Designing a minibinder for a DUF2808 domain-containing protein

How can a helical protein grip a surface where a tyrosine and an isoleucine lie among glutamates, arginines and a lysine? It must cover the nonpolar groups while giving nearby charges a partner or access to water. That is the problem posed by this site, formed by strands and loops of a DUF2808 domain-containing protein from an unclassified Synechococcus. The binder has 83 residues. All structures and binding outcomes here are computational predictions, not measurements.

Target sequence: MKTITLSITACSLLTCLAHDVAAKTIFITPPIEVKIHNPSSIEYQRNKTTLSIVVPENAGTPLESVALHQLPNIEAWNWGKAEPTVYLGEYSIRAKGIKNLAKTKRSISDRLITIQLIPAIEPGQQVNIVFRGSNPEASVYQWATKMTPFGENPITYDGPTLRLNVYEPDYFR

Starting binder: DELREILKSKQKFGEIFQKLQEEFWEIYEKLKNFKEAEELLYQFAHKYKNSPERLEKVEEFYKEFEEDKSLEEMIEVLREFLQ

The predicted pose of the binder on its target:
């Protein structure tokens, strides 16, 4: 009786331990070069907000998605109605990007936006995600970033905080 | 609580104005005088964003906008709000 009970308990514990360490997908070297660009700095003007992410050569996994959670502000950033366009390579103010390479999920207030890249961005690539919206009122806008690797049981990486400034026009000052 | 109501009011102004702005572009953006109208629309937002009547004014403007006015008529409406 004792030996059988101990054997069953040991098997259950070993099964639980094996289950807990089952394969998880992480970035070996996470994307730390995350930047946001907006050449339109004046309130209410149309913008071309671009999120740039460098996926390191040794990331170990492709980048599947990035989420931006806006830090407290009276206004939500306007990402625009259309899905973003995407291009690979260096950031360029004039690049238009290609449609249908990203899908977004947006909270009702637009304070959380999740961008899934289709296909996922391979290690060694830089992705640029282009949103066409409008600037809100003059203020400082900030986002916490989270990036999800492509794979089973992914573990997110908390990236840098991003910042954009929006200004009033000169003759209103 | 008073501060909270002001912040809610400003947030709602931003939401309404963003929607208005996008619709305004869809309808008028290819027309000759659009740049003038767009600048007046920016001035409208700037004038009322910190006004206690912000919601009243943006909703009044939205009502005028929904009446299928020409761009020239909308410029006139904007100029009246900005007087």

At the start, binder helix 1 runs past the target's I74, N78 and K81, and helix 2 meets the target's E43 and E168. Both helices touch the target's Y44 and R46. Every mutation below is in the binder.

1. In the starting design, E22 on helix 1 hydrogen-bonds to target N78 and rests against K81, while W25 packs on target R46 and S134. On helix 2, H46 hydrogen-bonds to target E43 and touches E168. Does E22D+W25Y+H46R retain less affinity than the start?

Result: No, it is predicted to hold more, and becomes the best design so far. D22 keeps the bond to target N78, and Y25 still lies on target R46. The new arginine forms a salt bridge with target E43 and packs on P169. Elsewhere, binder Q18 switches from target N78 to the backbone of A76, and binder K49 from target E168 to E137. A positive charge plausibly suits this acidic corner, though the three mutations cannot be credited separately.

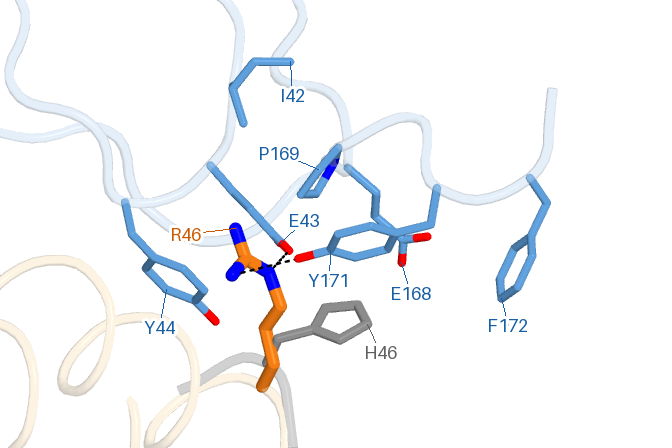
H46R near target E43, Y44, E168 and P169, with the old side chain gray, the new one orange and target residues blue. Only one of the repeated predictions is pictured each time, with dashes for its possible hydrogen bonds; the discussion ignores those that don't recur across predictions.

2. On helix 1, G14 only grazes target E75, and E23 only grazes target K81. What does G14A+E23I do to binding?

Result: It greatly weakens predicted binding, and no reliable complex emerges. Alanine may crowd a close approach that glycine allows, or isoleucine may remove a useful charge near the lysine.

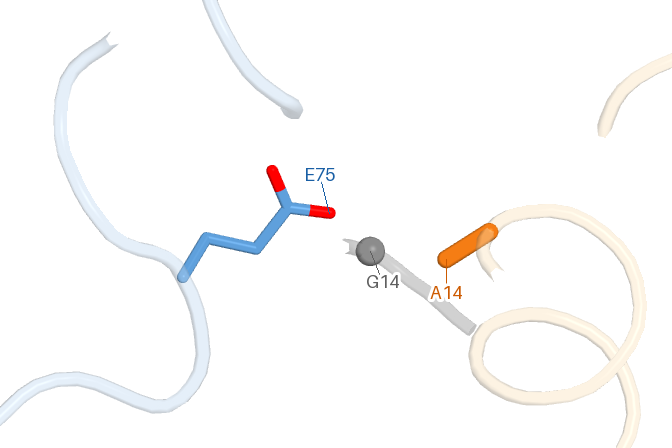
G14A beside target E75.

3. F61, on helix 3, has no lasting contact with the target. Can you work out what F61L does to binding?

Result: It enhances predicted binding and is carried forward. L61 stays clear of the target too, so the contacts offer no explanation. Leucine might let the helices settle together more favorably.

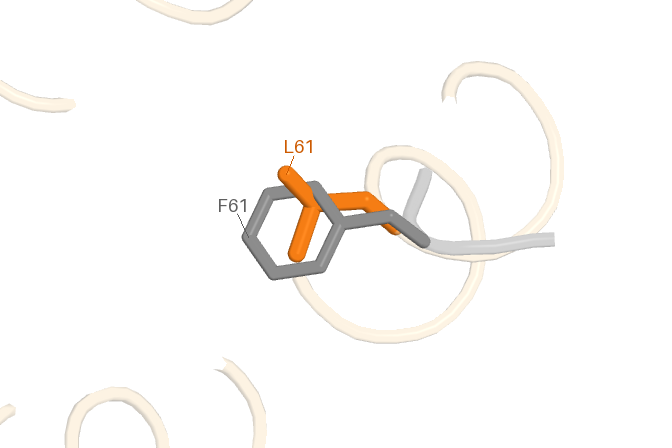
F61L, with no target residue close enough to draw.

4. On helix 2, binder Q43 makes no regular target contact, while binder R46 pairs with target E43 and packs on Y44 and P169. Consider Q43E+R46V: does it raise, lower or preserve binding?

Result: It raises predicted binding, and both mutations stay. V46 gives up the salt bridge but keeps the packing, and the binder's new glutamate stays off the target. Binder K10 gains a salt bridge with target E137, while binder K49 trades its own bridge to that residue for packing on it and on Y44. Position 46 apparently can do without a charge, perhaps because a compact nonpolar group suits the neighboring rings.

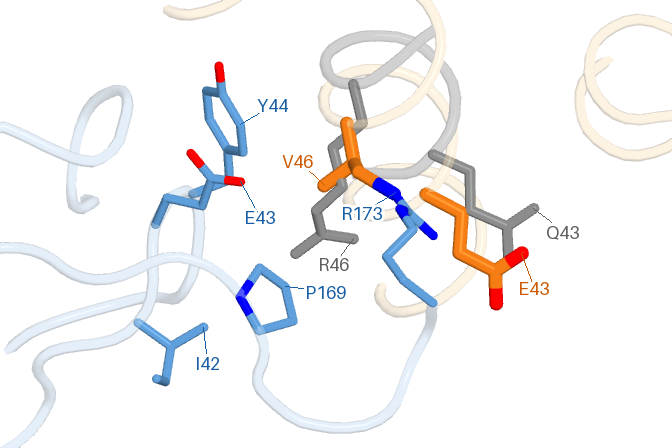
R46V and Q43E near target E43, Y44 and P169.

5. Binder F17 and V46 both pack on target Y44, with V46 also touching P169. Binder K49 lies along target E43, Y44 and E137 and forms salt bridges with E43 and E168. Does F17K+V46I+K49R retain less affinity than the best design so far?

Result: Yes, far less is predicted, and the binder's placement becomes uncertain. Replacing the phenyl ring beside target Y44 with a charge is the most drastic change, but either of the milder swaps could also upset the fit.

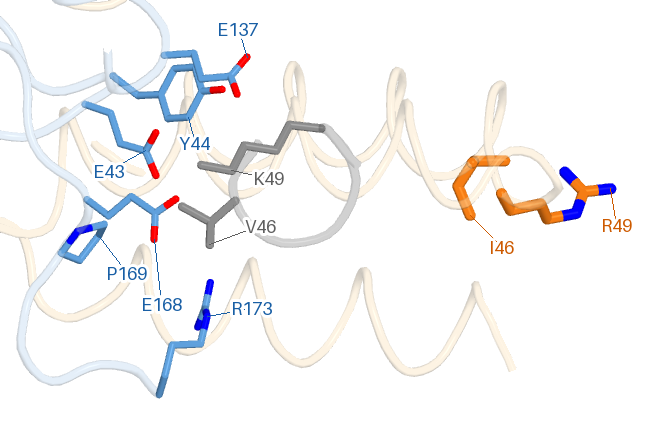
K49R and V46I, laid onto the earlier pose, near target E43, Y44, E137 and E168.

6. Along helix 1, Q11 brushes target I74 and R111, K12 has no steady partner on the target, and E26 forms a salt bridge with target K81. What does Q11A+K12E+E26D do to binding?

Result: Predicted binding weakens sharply, with no dependable pose. Aspartate keeps the charge at 26 but may fall short of the lysine. The other two mutations could matter just as much.

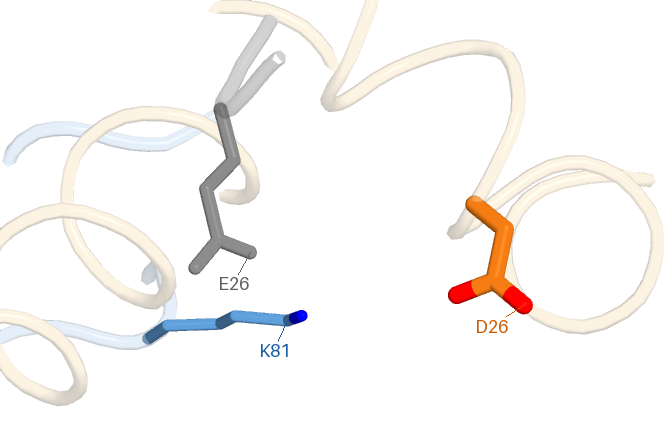
E26D, laid onto the earlier pose, beside target K81.

7. Binder V46 sits against target Y44 and P169. How does V46E affect binding?

Result: It severely impairs predicted binding, and the model cannot settle on a complex. Histidine, arginine and valine have all been accommodated here, so the likely trouble is negative charge near the target's E43 and E168.

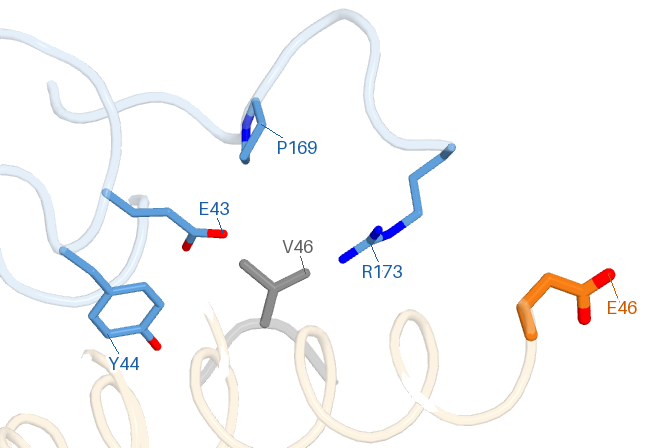
V46E, laid onto the earlier pose, near target E43, Y44 and P169.

8. Binder K10 touches target I74 and pairs with E137, V46 packs on target Y44 and P169, and K49 pairs with target E43 and E168. Does K10R+V46P+K49Y raise, lower or preserve binding?

Result: It lowers predicted binding steeply, leaving no trustworthy pose. Proline tends to break helices, and tyrosine cannot replace lysine's salt bridges. Either could be responsible, and the effect of K10R is hidden among them.

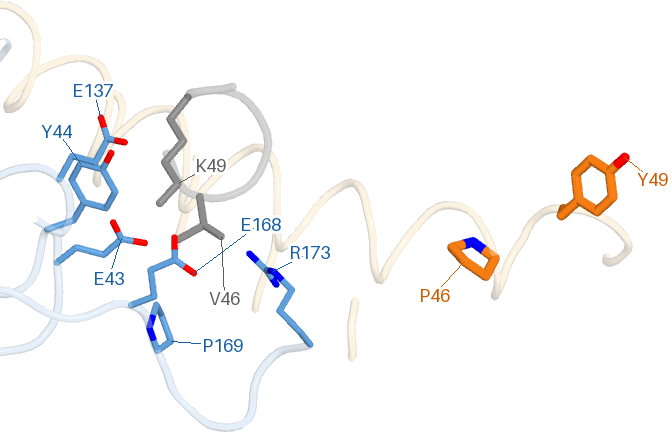
K49Y and V46P, laid onto the earlier pose, near target E43, Y44, E168 and P169.

9. Binder F17 lies on target Y44, E26 pairs with target K81, and E38 on helix 2 pairs with target R46. Does F17Y+E26G+E38Q keep less affinity than the best design so far?

Result: Yes, it is expected to keep much less, and its docking is unresolved. Two acids facing basic residues disappear, glycine may loosen helix 1, and the added hydroxyl may lack room or a partner.

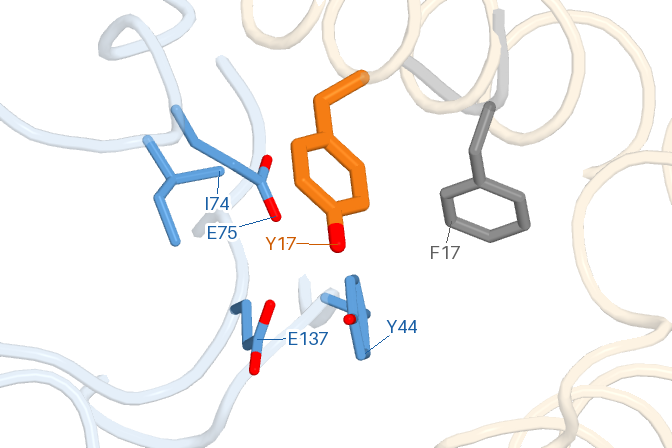
F17Y, laid onto the earlier pose, near target Y44, I74, E75 and E137.

10. Binder F34 just reaches target R46, Y42 packs on target Y44 and Q45, and K47 has no consistent target contact. What does F34Y+Y42D+K47I do to binding?

Result: Computed binding becomes much weaker, without a well-defined complex. Y42D is the natural suspect, since it swaps a broad packing surface for a short acid, but this variant does not isolate it.

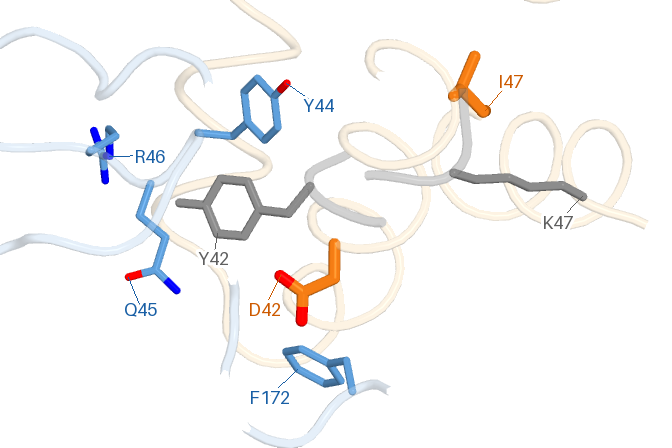
Y42D and K47I, laid onto the earlier pose, near target Y44, Q45 and R46.

11. Binder F13 skims target Y44, and E23 skims target K81. Between them, Q18 hydrogen-bonds to the backbone of target A76 and packs on N78. What effect does F13Y+Q18S+E23D have on binding?

Result: It badly impairs predicted binding, and no convincing pose appears. Serine may be too short to reach the loop backbone as glutamine does, although any of the three mutations could contribute.

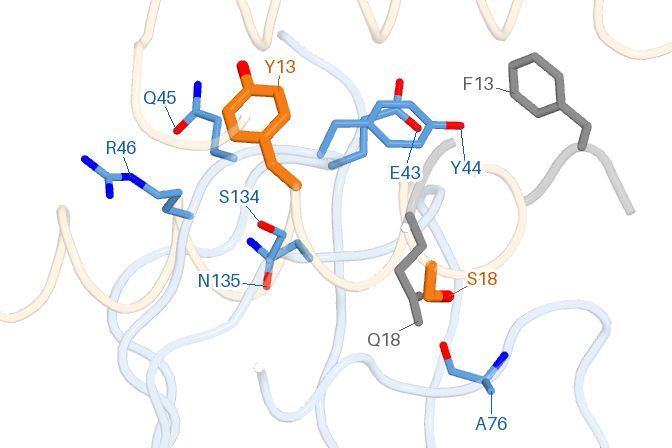
Q18S and F13Y, laid onto the earlier pose, with target Y44, A76 and S134 among the residues drawn.

12. Binder D22 hydrogen-bonds to target N78 and now touches K81, Y42 packs on target Y44 and Q45, and K49 pairs with target E43 and E168. Consider D22T+Y42W+K49L: is binding raised, lowered or preserved?

Result: It is predicted to be greatly lowered, with no clear placement for the binder. Leucine can imitate lysine's hydrocarbon stem but offers the glutamates no charge. Threonine also removes an acid near target K81, and tryptophan may be awkward to fit.

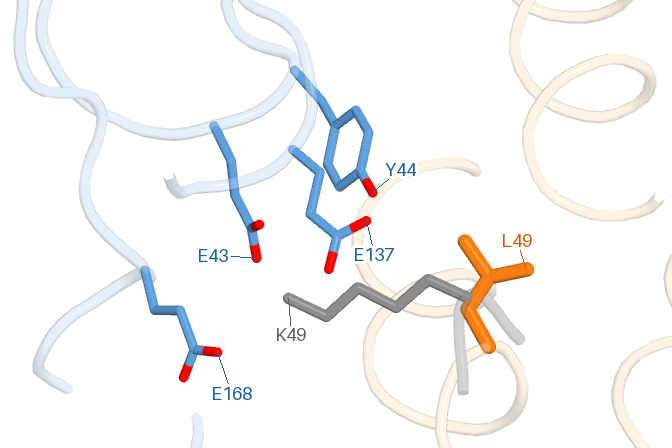
K49L, laid onto the earlier pose, near target E43, Y44, E137 and E168.

13. Binder Q21 hydrogen-bonds to the backbone of target Y44, E23 lies at the edge of target K81, and E38 pairs with target R46. Does Q21N+E23K+E38Q retain less affinity than the best design so far?

Result: Yes, far less by prediction, and the modelled complex is unreliable. Asparagine offers the same amide on a shorter arm, which may miss the backbone. The other mutations put a lysine near target K81 and neutralize a partner of target R46.

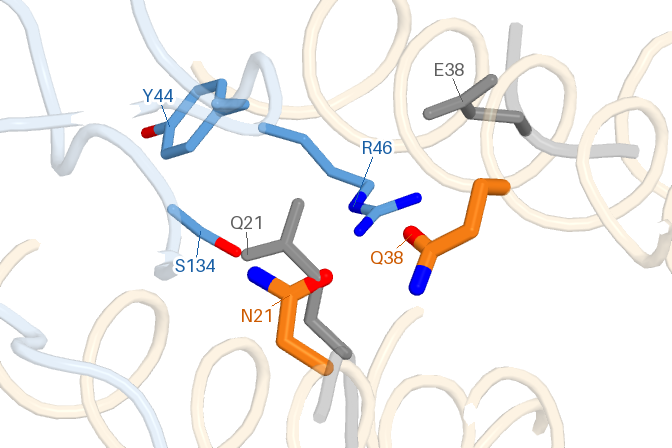
Q21N and E38Q near target Y44, R46 and S134.

14. Binder Y25 rests on target R46, and its neighbor E26 pairs with target K81. What does Y25D+E26W do to binding?

Result: It weakens predicted binding drastically, and no secure pose is found. Aspartate could attract arginine, but it lacks the flat face that both tryptophan and tyrosine offer at 25. Meanwhile, position 26 loses its charge, so the cause remains open.

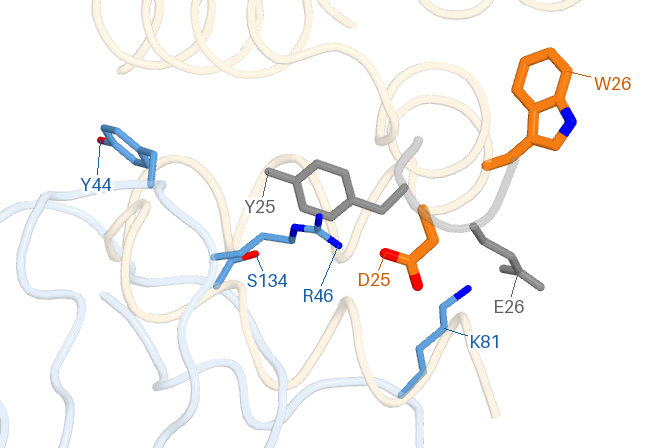
E26W and Y25D, laid onto the earlier pose, near target R46, K81 and S134.

15. Binder Q11 makes only glancing contact with target I74 and R111. How does Q11L change binding?

Result: It strongly impairs predicted binding. L11 makes the same faint contacts, and farther away binder E38 loses its salt bridge with target R46. These changes do not readily explain so large a drop, but a nearby isoleucine evidently does not guarantee that a greasier side chain will help.

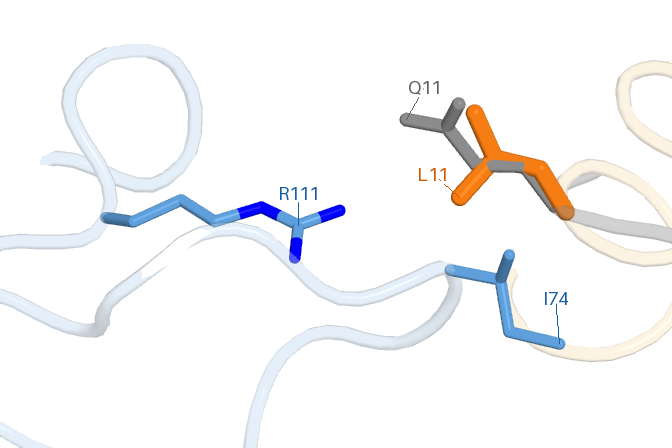
Q11L beside target I74 and R111.

16. Binder E23 is in marginal contact with target K81, E29 packs against target R46 and forms a salt bridge with it, and Y42 lies on target Y44 and Q45. Does E23Y+E29K+Y42F raise, lower or preserve binding?

Result: It lowers computed binding a great deal, leaving the pose in doubt. E29K probably turns attraction to the arginine into repulsion, though the two accompanying mutations are not cleared.

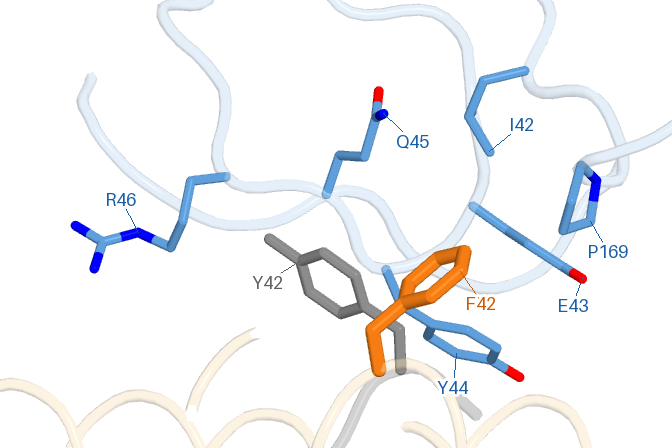
Y42F near target Y44, Q45 and R46.

17. Binder Y42 covers part of target Y44 and Q45. With Y42D alone, does the binder retain less affinity than the best design so far?

Result: Yes, much less is predicted, and no credible complex forms. This mutation is therefore enough to account for variant 10. Aspartate is probably too short to pack on the target's tyrosine, and its charge may be unwelcome near target E43.

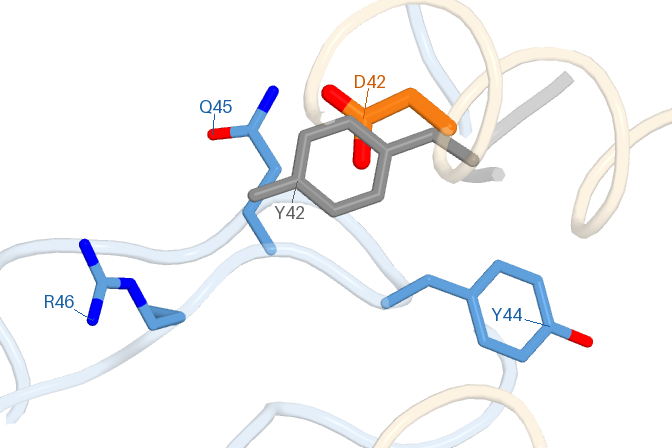
Y42D, laid onto the earlier pose, near target Y44, Q45 and R46.

18. Binder E23 hardly reaches target K81, Y42 packs on target Y44 and Q45, and L71 on helix 4 has no stable target contact. What does E23D+Y42R+L71V do to binding?

Result: It strengthens predicted binding, and all three mutations are kept. D23 forms a salt bridge with target K81, R42 packs on target Y44, and V71 remains off the interface. Binder Q21 gains packing on target S134, while binder E38 loses its bridge to target R46 and V46 leaves target P169. Arginine's long stem and flat tip may replace the ring as aspartate cannot. The new salt bridge may help too, but E23D also appears in variant 11, and neither variant isolates it.

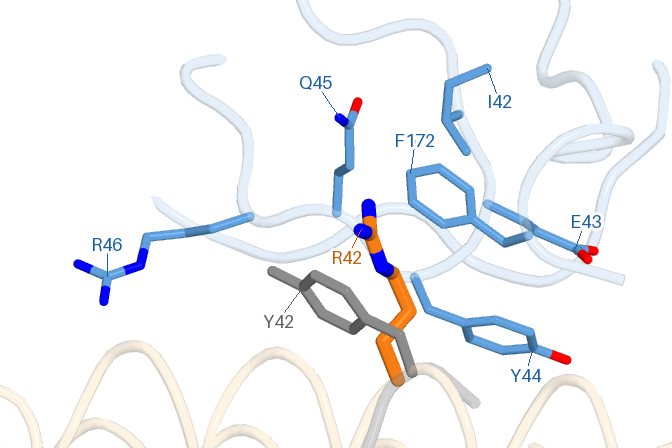
Y42R near target E43, Y44, Q45 and R46.

Variant 18 is the best design overall, with far better predicted binding than the start and a confidently modelled interface. Relative to the start, it carries E22D+E23D+W25Y+Y42R+Q43E+H46V+F61L+L71V.

Final binder: DELREILKSKQKFGEIFQKLQDDFYEIYEKLKNFKEAEELLREFAVKYKNSPERLEKVEELYKEFEEDKSVEEMIEVLREFLQ

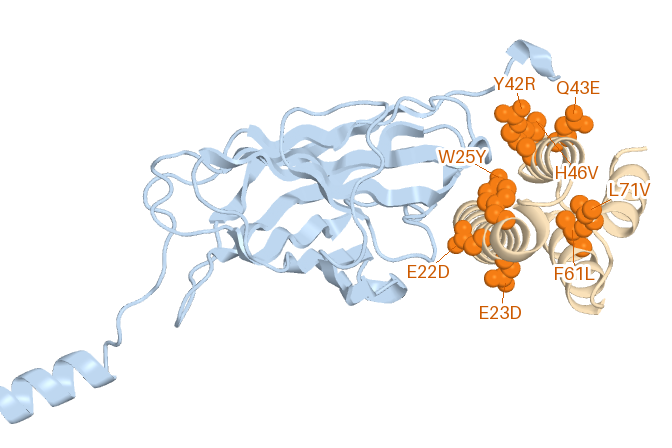
The final complex, with the target pale blue, the binder pale orange and side chains that differ from the start as orange spheres.

What does this target want? The predictions favor surrounding its Y44 with side chains that offer packing surface: the binder's F17, R42, A45, V46 and the stem of K49. Glutamines at binder positions 18 and 21 reach the target backbone at A76 and Y44, while binder L7 and Q11 cover target I74.

Around that center, the predictions favor matched charges. Binder acids at 22, 23 and 26 face the target's N78 and K81, and an aromatic ring at 25 with a glutamate at 29 meets target R46. Binder lysines at 10 and 49 pair with the target's E137, E43 and E168. Many of these preferences are inferred from contacts and combined mutations, so they remain tentative.

The clearest predicted warnings come from single mutations: avoid aspartate at binder position 42, glutamate at 46 and leucine at 11. Less certainly, the predictions disfavor shortening the backbone-binding glutamines, removing or reversing the paired charges, and putting proline in helix 2.